Substitutions in a minibinder against CutA

The target was the divalent-cation tolerance protein CutA from Candidatus Woesearchaeota.

Target sequence: MLALYIPCKDKEEAQRISMDLLKKKLIACSNIIPATSIYLWEGKIEESDEQIIIAKTLKEKYDAIEKEVALLHSYDCPCITALKIEKINKKYLDWLKKTIGD

Starting binder sequence: SSGNRRRYREMLRIMRRGVREIRAARSEEEARALLRYYMRELDRLAETEEDRRDARELKRALKEVYGRFLDRLWEEWFNQ

A model of the two together, with the target as the first chain:
């Protein structure tokens, strides 16, 4: 099982991507979290406000998610990070598999 | 350069046609296929790094149109 970490430029983008992935049953849920992002860009330290998608999904869904995000994301090089979930309560895992499982 | 200006004008024509066709699409599947097609056409025209930068800008515009197409589909769902 995976948690996804996908920074977006604003809430509209984060909502659009989340809705698309939910509609296609590629993710079971999405939390959209405001963040101050600090990063290296063109030799400088940049700061911006972003909206972070935290989503839960199955391992086999990642490739399809990456393809969907690439069509909607405004960044040239979007971050689409998958984090392995070490532990999760069984009731939640069962719900997730039933909701987005093929 | 004059080559870059000519290629950019052609890219604009392609992007504008893509905008019209995606907005007129009758399904998500059709809009998605059109988006992919026109993004590839913009990439095909790019010969220099300046062209590739221009193509990225115009692809972002096409993605925004596709995104708004999806918003309309979802808006209908939520307003019923």
């Amino acid at each position: 099982m995976l948690a996804l970490y996908i920074p977006c430029k604003d809430k509209e983008e984060a909502q659009r991507i989340s809705m698309d992935l939910l509609k296609k049953k590629l993710i079971a849920c999405s939390n959209i979290i405001p963040a101050t992002s600090i990063y290296l860009w063109e030799g400088k330290i940049e700061e911006s406000d972003e909206q972070i998608i935290i989503a839960k999904t199955l391992k086999e869904k990642y490739d399809a998610i990456e393809k969907e995000v690439a069509l909607l994301h405004s960044y040239d090089c979007p971050c689409i990070t998958a984090l392995k979930i070490e532990k999760i309560n069984k009731k939640y895992l069962d719900w997730l598999k039933k909701t987005i499982g093929d | 350069s004059s080559g870059n200006r000519r290629r950019y004008r052609e890219m604009l024509r392609i992007m504008r046609r893509g905008v019209r066709e995606i907005r007129a699409a009758r399904s998500e599947e059709e809009a998605r296929a059109l988006l992919r097609y026109y993004m590839r056409e913009l990439d095909r025209l790019a010969e220099t790094e300046e062209d590739r930068r221009d193509a990225r800008e115009l692809k972002r515009a096409l993605k925004e149109v596709y995104g708004r197409f999806l918003d309309r589909l979802w808006e209908e769902w939520f307003n019923q």

All complexes were modelled, and all binding outcomes were predicted from them rather than measured.

1. The first round combined E28L, E64R and D71Q. In the starting design, the initial parent, Glu28 formed a salt bridge with target Lys24, and Glu64 and Asp71 with target Arg16. Binding dropped sharply, per the model. No reliable pose emerged, plausibly because all three acids were gone and binder Arg64 would face another arginine.

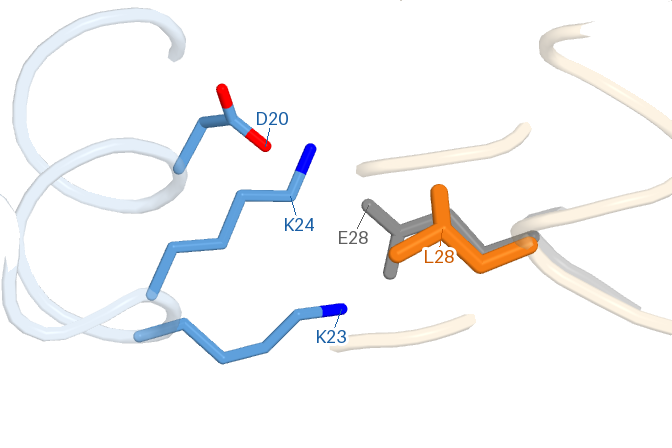
E28L overlaid on the parent's pose, with the old side chain gray, the new one orange, and target Asp20, Lys23 and Lys24 blue. Each close-up shows one of several predicted models, with close polar atoms joined by dashes; the text follows the consensus of the predictions, so the two can differ.

2. R36K, R56D, R60F and L70R came next. Binder Arg36 lay against target Leu71, binder Arg56 and Arg60 paired with target Asp76, and binder Leu70 contacted target Asp20 and Leu72. The substitutions left a much weaker predicted binder. Its placement was uncertain, but exchanging Asp76's positive partners for an acid and a phenyl ring may have contributed.

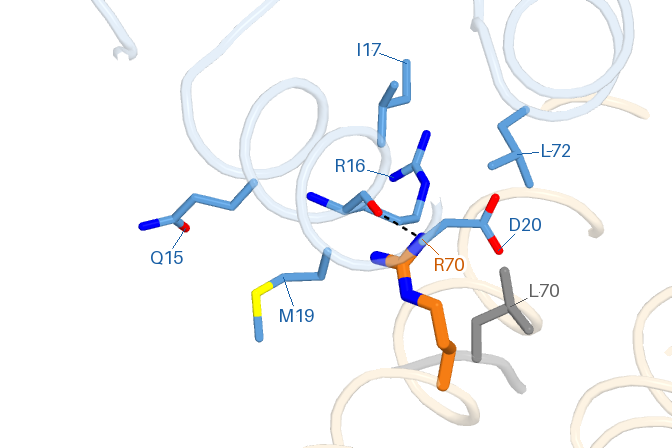
L70R with target Arg16, Met19, Asp20 and Leu72.

3. This round made K63L, L70I, D71E and F78N. Binder Lys63 had hydrogen-bonded to the backbone of target Ala70 and His73, and binder Phe78 had covered target Met19. Against the parent, the variant likely lost heavily on binding. Leucine cannot make those side-chain hydrogen bonds, although without a dependable complex no substitution could be singled out.

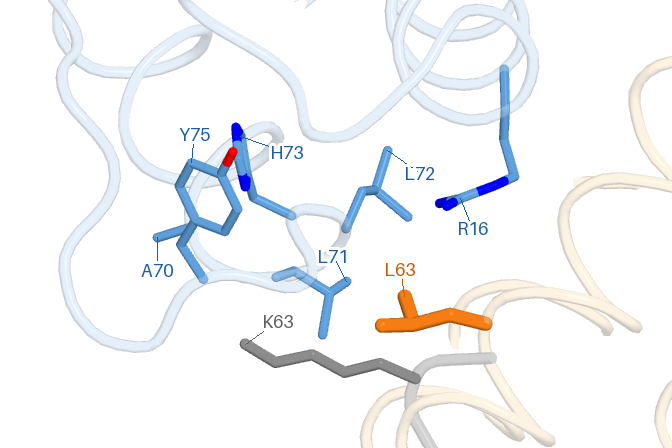
K63L with target Ala70, Leu71, Leu72 and His73.

4. K59R changed a lysine in binder helix 3 that had no consistent target contact. Bearing this substitution, the binder was predicted to bind with about unchanged strength, and the parent was kept. Arg59 only grazed target Asp76, perhaps because binder Arg56 and Arg60 already engaged it.

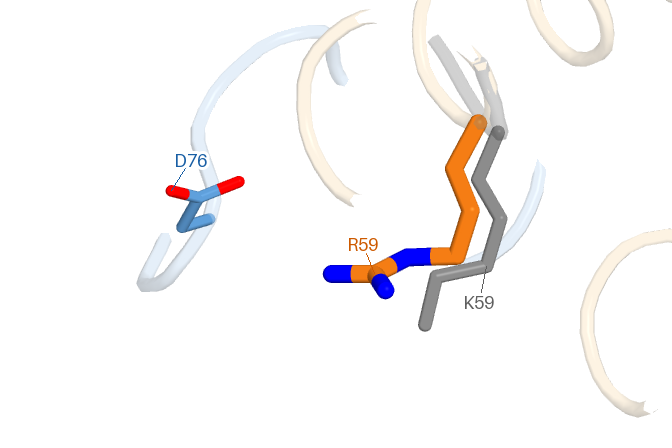
K59R with target Asp76.

5. L35F, R60F and Y66F placed phenylalanine where the binder had touched target Leu71, Ser74 and Asp76, and Leu72, respectively. Given these substitutions, the model expected greatly diminished binding. It found no convincing arrangement; a lost salt bridge to Asp76 and crowding near Leu71 were both possible causes.

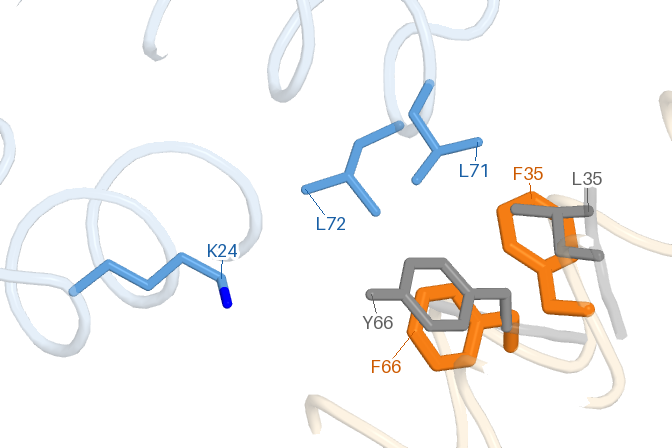
Y66F and L35F with target Lys24, Leu71 and Leu72.

6. K63L, R68Q and D71K replaced the binder's backbone-binding lysine, an arginine that brushed target Arg16, and an aspartate paired with that same residue. Modelled binding fell steeply. The pose was unresolved, but lost hydrogen bonds and repulsion between binder Lys71 and target Arg16 could both have mattered.

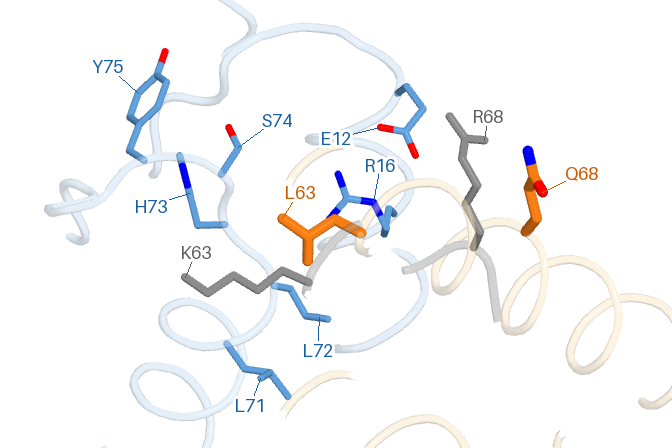
K63L and R68Q with target Glu12, Arg16, Leu71 and His73.

7. R56A, R68E and W74Y were combined. Binder Arg56 had paired with target Asp76, and binder Trp74 had rested on target Met19 and Lys23. The changes left a weaker predicted binder. Binder Tyr74 kept the tryptophan's contacts and hydrogen-bonded to target Asp20, while binder Ala56 and Glu68 scarcely reached target Asp76 and Arg16, respectively. The weakened Asp76 contact was a plausible cost.

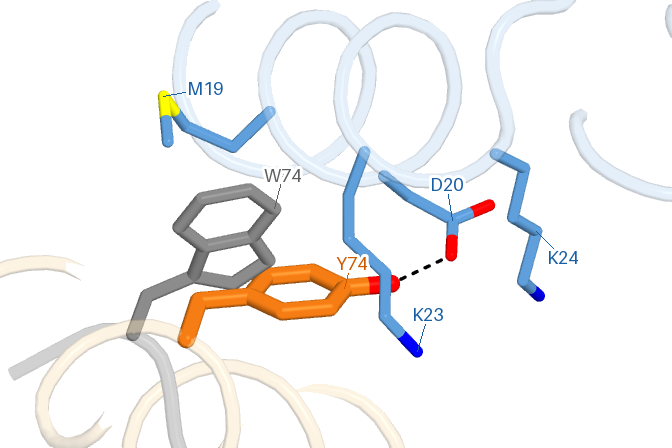
W74Y with target Met19, Asp20 and Lys23.

8. D71S alone removed a binder acid that paired with target Arg16 but also sat near target Glu12. Against the parent, it likely lost on binding. The variant could not be placed reliably, suggesting that the salt bridge was worth more than relief from the neighbouring negative charge.

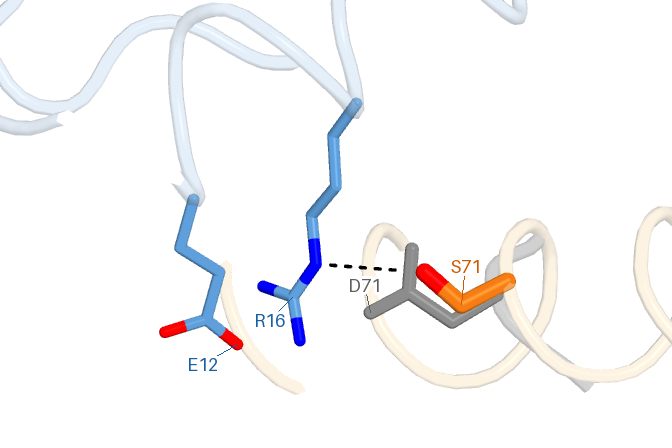
D71S with target Glu12 and Arg16.

9. E64Q, Y66A, W74Y and F78V ran along binder helix 3, where the old residues together contacted target Arg16, Leu72, Met19 and Lys23. Given this set, expected binding was much diminished. No trustworthy pose resulted. Neutralising an acid while shrinking two aromatic residues probably sacrificed both charge pairing and buried surface.

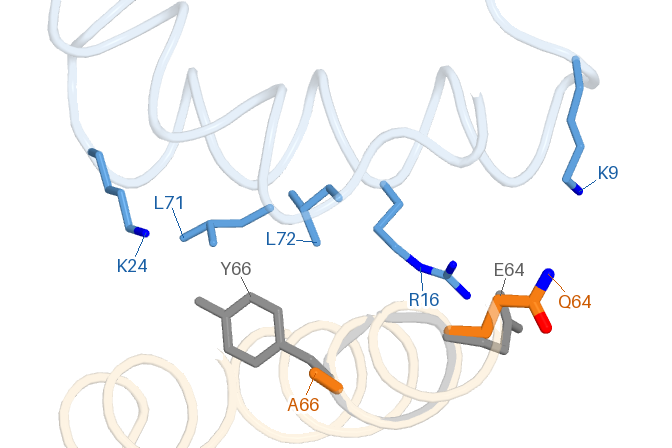
Y66A and E64Q overlaid on the parent's pose, with target Arg16, Leu71 and Leu72.

10. R36I, R56V and K59R altered the binder arginines lying on target Leu71 and Asp76, together with the unengaged Lys59. Bearing these substitutions, the binder was predicted to bind more strongly, and it became the parent. Its Ile36 and Val56 maintained the packing, while its Arg59 took up a salt bridge with target Asp76. Isoleucine may suit the nonpolar Leu71, and valine may have made room for Arg59, which had not helped alone in round 4.

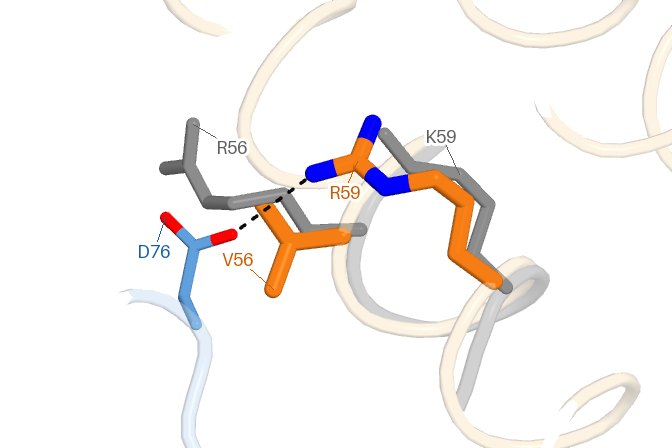
R56V and K59R with target Asp76.

11. E28Y, I36P and K63Y replaced the binder's contacts with target Lys24, Leu71 and the Ala70 and His73 backbone, respectively. Binding dropped far below the new parent's, per the model. No pose was well supported. Proline may have distorted binder helix 2, and the tyrosines lacked the charges they replaced.

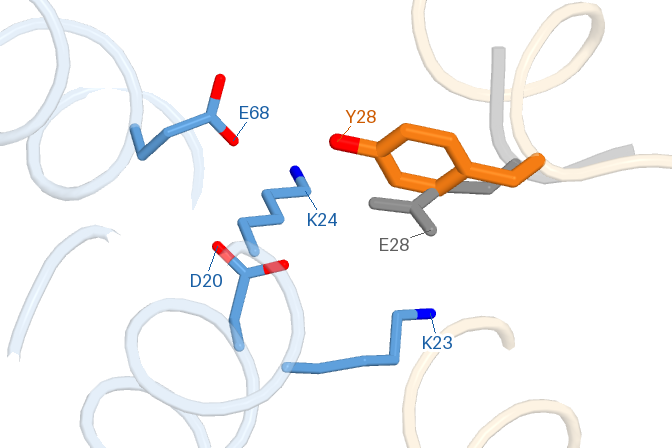
E28Y overlaid on the parent's pose, with target Asp20, Lys23, Lys24 and Glu68.

12. E28Y, R32K and Y66R followed. Binder Glu28 and Arg32 had formed salt bridges with target Lys24 and Glu68, and binder Tyr66 had leaned on target Leu72. The substitutions left a far weaker binder in the prediction. Its position was indeterminate; losing an ion pair and putting a charge against leucine were possible liabilities.

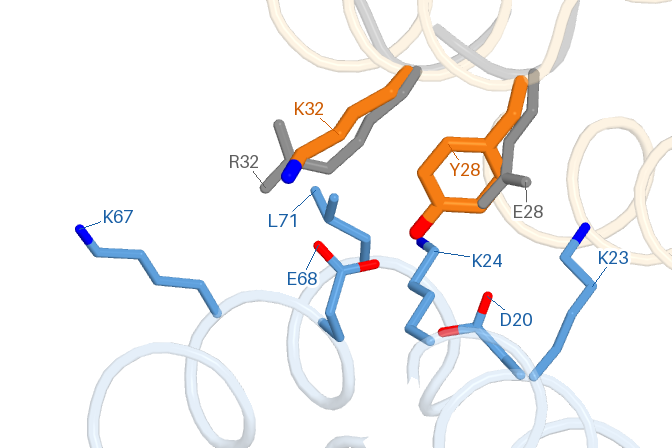
E28Y and R32K overlaid on the parent's pose, with target Lys24, Glu68 and Leu71.

13. W74Y was made alone, at the binder tryptophan covering target Met19 and Lys23. Against the parent, it likely tied on binding and was not retained. Tyrosine preserved both contacts and added packing and a hydrogen bond with target Asp20, perhaps offsetting its smaller ring. This hinted that the loss in round 7 arose from the other substitutions.

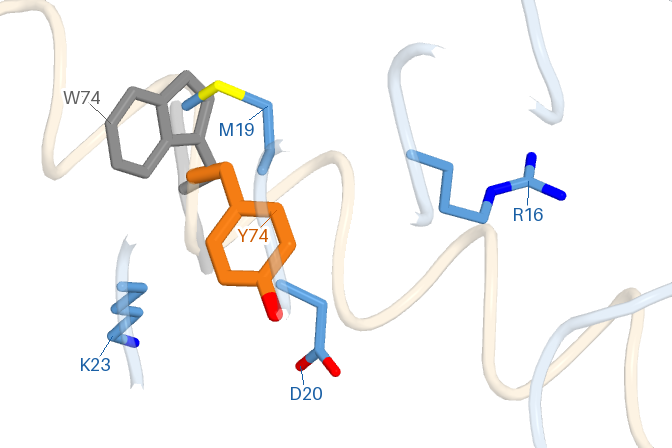
W74Y with target Arg16, Met19, Asp20 and Lys23.

14. E28K, R32H, I36V and L70A changed the binder's charged partners for target Lys24 and Glu68 and its packing against target Leu71, Asp20 and Leu72. Given these, the model expected severely diminished binding. It settled on no credible complex, possibly because lysine would face lysine and the shorter side chains would cover less surface.

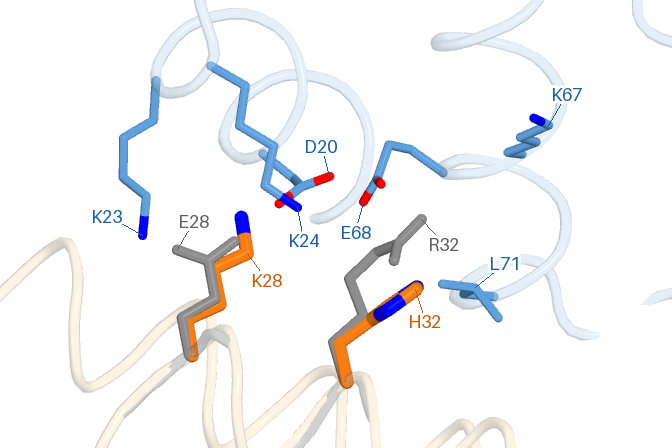
E28K and R32H overlaid on the parent's pose, with target Lys24, Glu68 and Leu71.

15. E28W, R32K, I36V and K63M affected binder residues touching target Lys24, Glu68, Leu71 and the backbone of Ala70 and His73. Bearing them, the binder was computed to bind far less strongly. The geometry was uncertain, but tryptophan could not reproduce the Lys24 salt bridge, nor methionine the hydrogen bonds to the backbone.

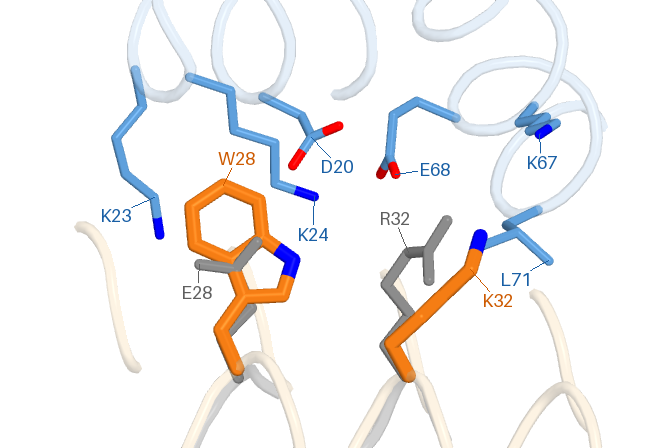
E28W and R32K overlaid on the parent's pose, with target Lys24, Glu68 and Leu71.

16. This round made R68E, L73A, W74Y and F78W. Binder Arg68 sat near the like-charged target Arg16, binder Leu73 skimmed target Lys23, and binder Trp74 lay on target Met19 and Lys23; Phe78 had no stable contact in this parent. The substitutions left a stronger predicted binder, which became the parent. Binder Trp78 now reached target Met19, and binder Tyr74 hydrogen-bonded to target Asp20. Binder Glu68 only brushed target Arg16, and binder Ala73 made no lasting contact. The larger ring at position 78 and reduced repulsion may both have helped.

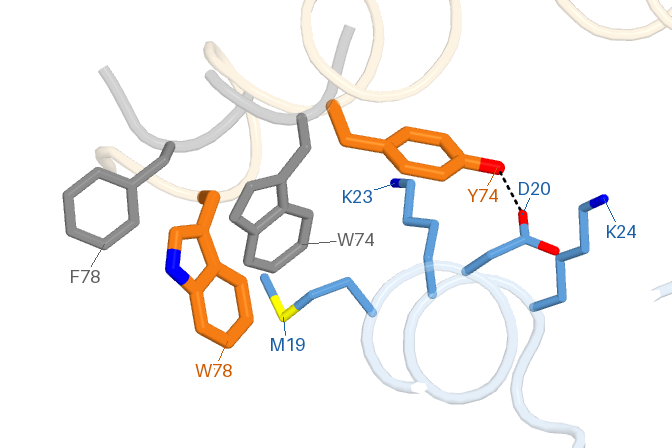
W74Y and F78W with target Met19, Asp20 and Lys23.

17. L70K put a charge where the binder's leucine contacted target Asp20 and Leu72. Against the parent, it likely lost on binding. Lys70 formed a salt bridge with target Asp20 but left Leu72 and approached the positive target Lys24. Binder Glu64 lost its bridge to target Arg16, although binder Lys63 and Tyr66 gained contacts with target Tyr75 and Leu71. The gains apparently did not repay the lost packing and added repulsion.

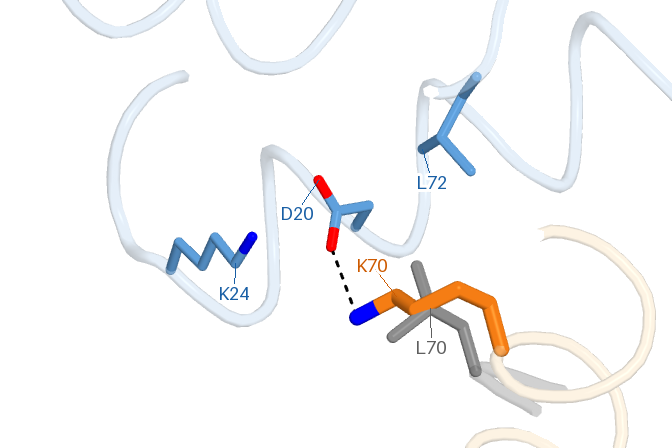
L70K with target Asp20, Lys24 and Leu72.

18. Y37R, V56A, Y74L and W78L changed the binder's unengaged Tyr37, its valine on target Asp76, and its rings on target Asp20, Lys23 and Met19. Given these, expected binding was diminished. Binder Leu74 touched target Met19 but lacked the Asp20 hydrogen bond; binder Ala56 and Leu78 made only glancing contacts, and Arg37 stayed unengaged. Reduced coverage probably outweighed a salt bridge regained between binder Arg60 and target Asp76.

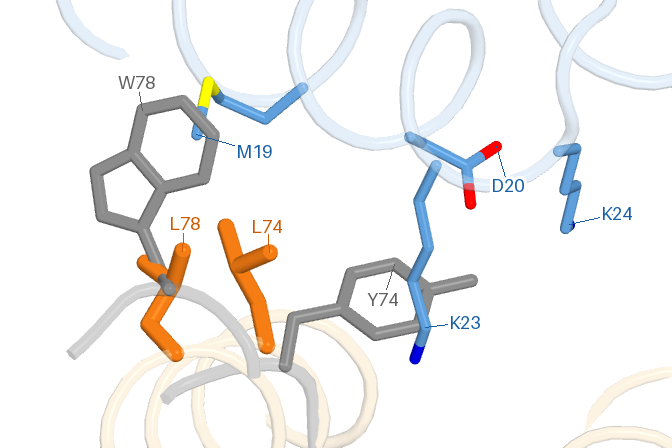
Y74L and W78L with target Met19, Asp20 and Lys23.

19. D71E lengthened the binder acid that paired with target Arg16 near target Glu12. Binding rose, per the model, and the substitution was kept. Glu71 retained the salt bridge, contacted target Met19 and no longer lay close to Glu12, although the backbone hydrogen bond between binder Gly67 and target Arg16 disappeared. The extra methylene probably positioned the charge better, suggesting that the loss in round 3 stemmed from the accompanying substitutions.

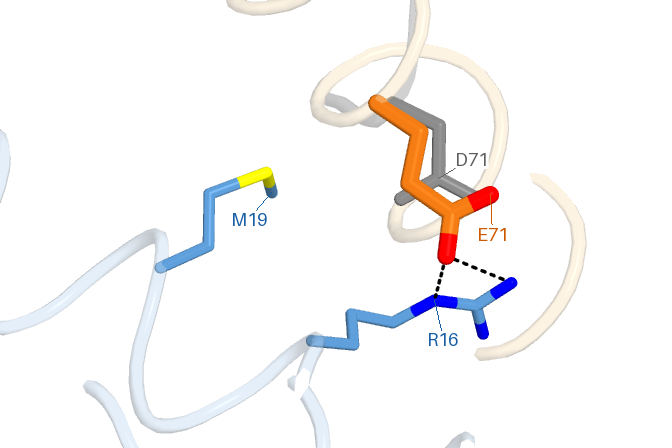
D71E with target Arg16 and Met19.

The best design came from round 19 and carried R36I, R56V, K59R, R68E, D71E, L73A, W74Y and F78W. It was predicted to bind far better than the starting design, with a confidently modelled interface.

Final binder sequence: SSGNRRRYREMLRIMRRGVREIRAARSEEEARALLIYYMRELDRLAETEEDRRDAVELRRALKEVYGEFLERAYEEWWNQ

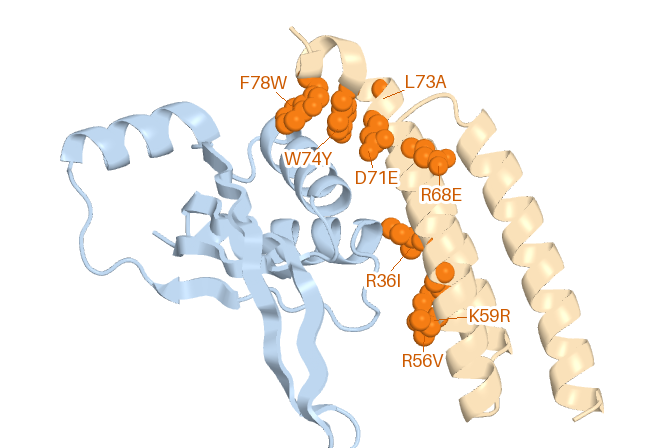
The final complex, with the target pale blue, the binder pale orange, and side chains differing from the start as orange spheres.

Overall, the predictions favoured nonpolar cover for target Leu71 and Leu72, supplied by binder Leu35, Ile36, Tyr66 and Leu70, amid complementary charges. Binder Glu28 paired with target Lys24, binder Arg32 with target Glu68, and binder Arg59, supported by Val56, with target Asp76. Target Arg16 took acids at binder positions 64 and 71, with glutamate preferred at 71. Binder Arg60 and Lys63 hydrogen-bonded to the target backbone, while the rings of binder Tyr74, Trp77 and Trp78 covered target Met19, Asp20, Leu22 and Lys23. Tryptophan served about equally at binder position 74.

The predictions most directly disfavoured serine at binder position 71 and lysine at 70. Variants that replaced binder Glu28 or Lys63, put alanine at 56, or shrank the aromatic residues to aliphatic ones also fared worse, although those changes were only examined in combinations.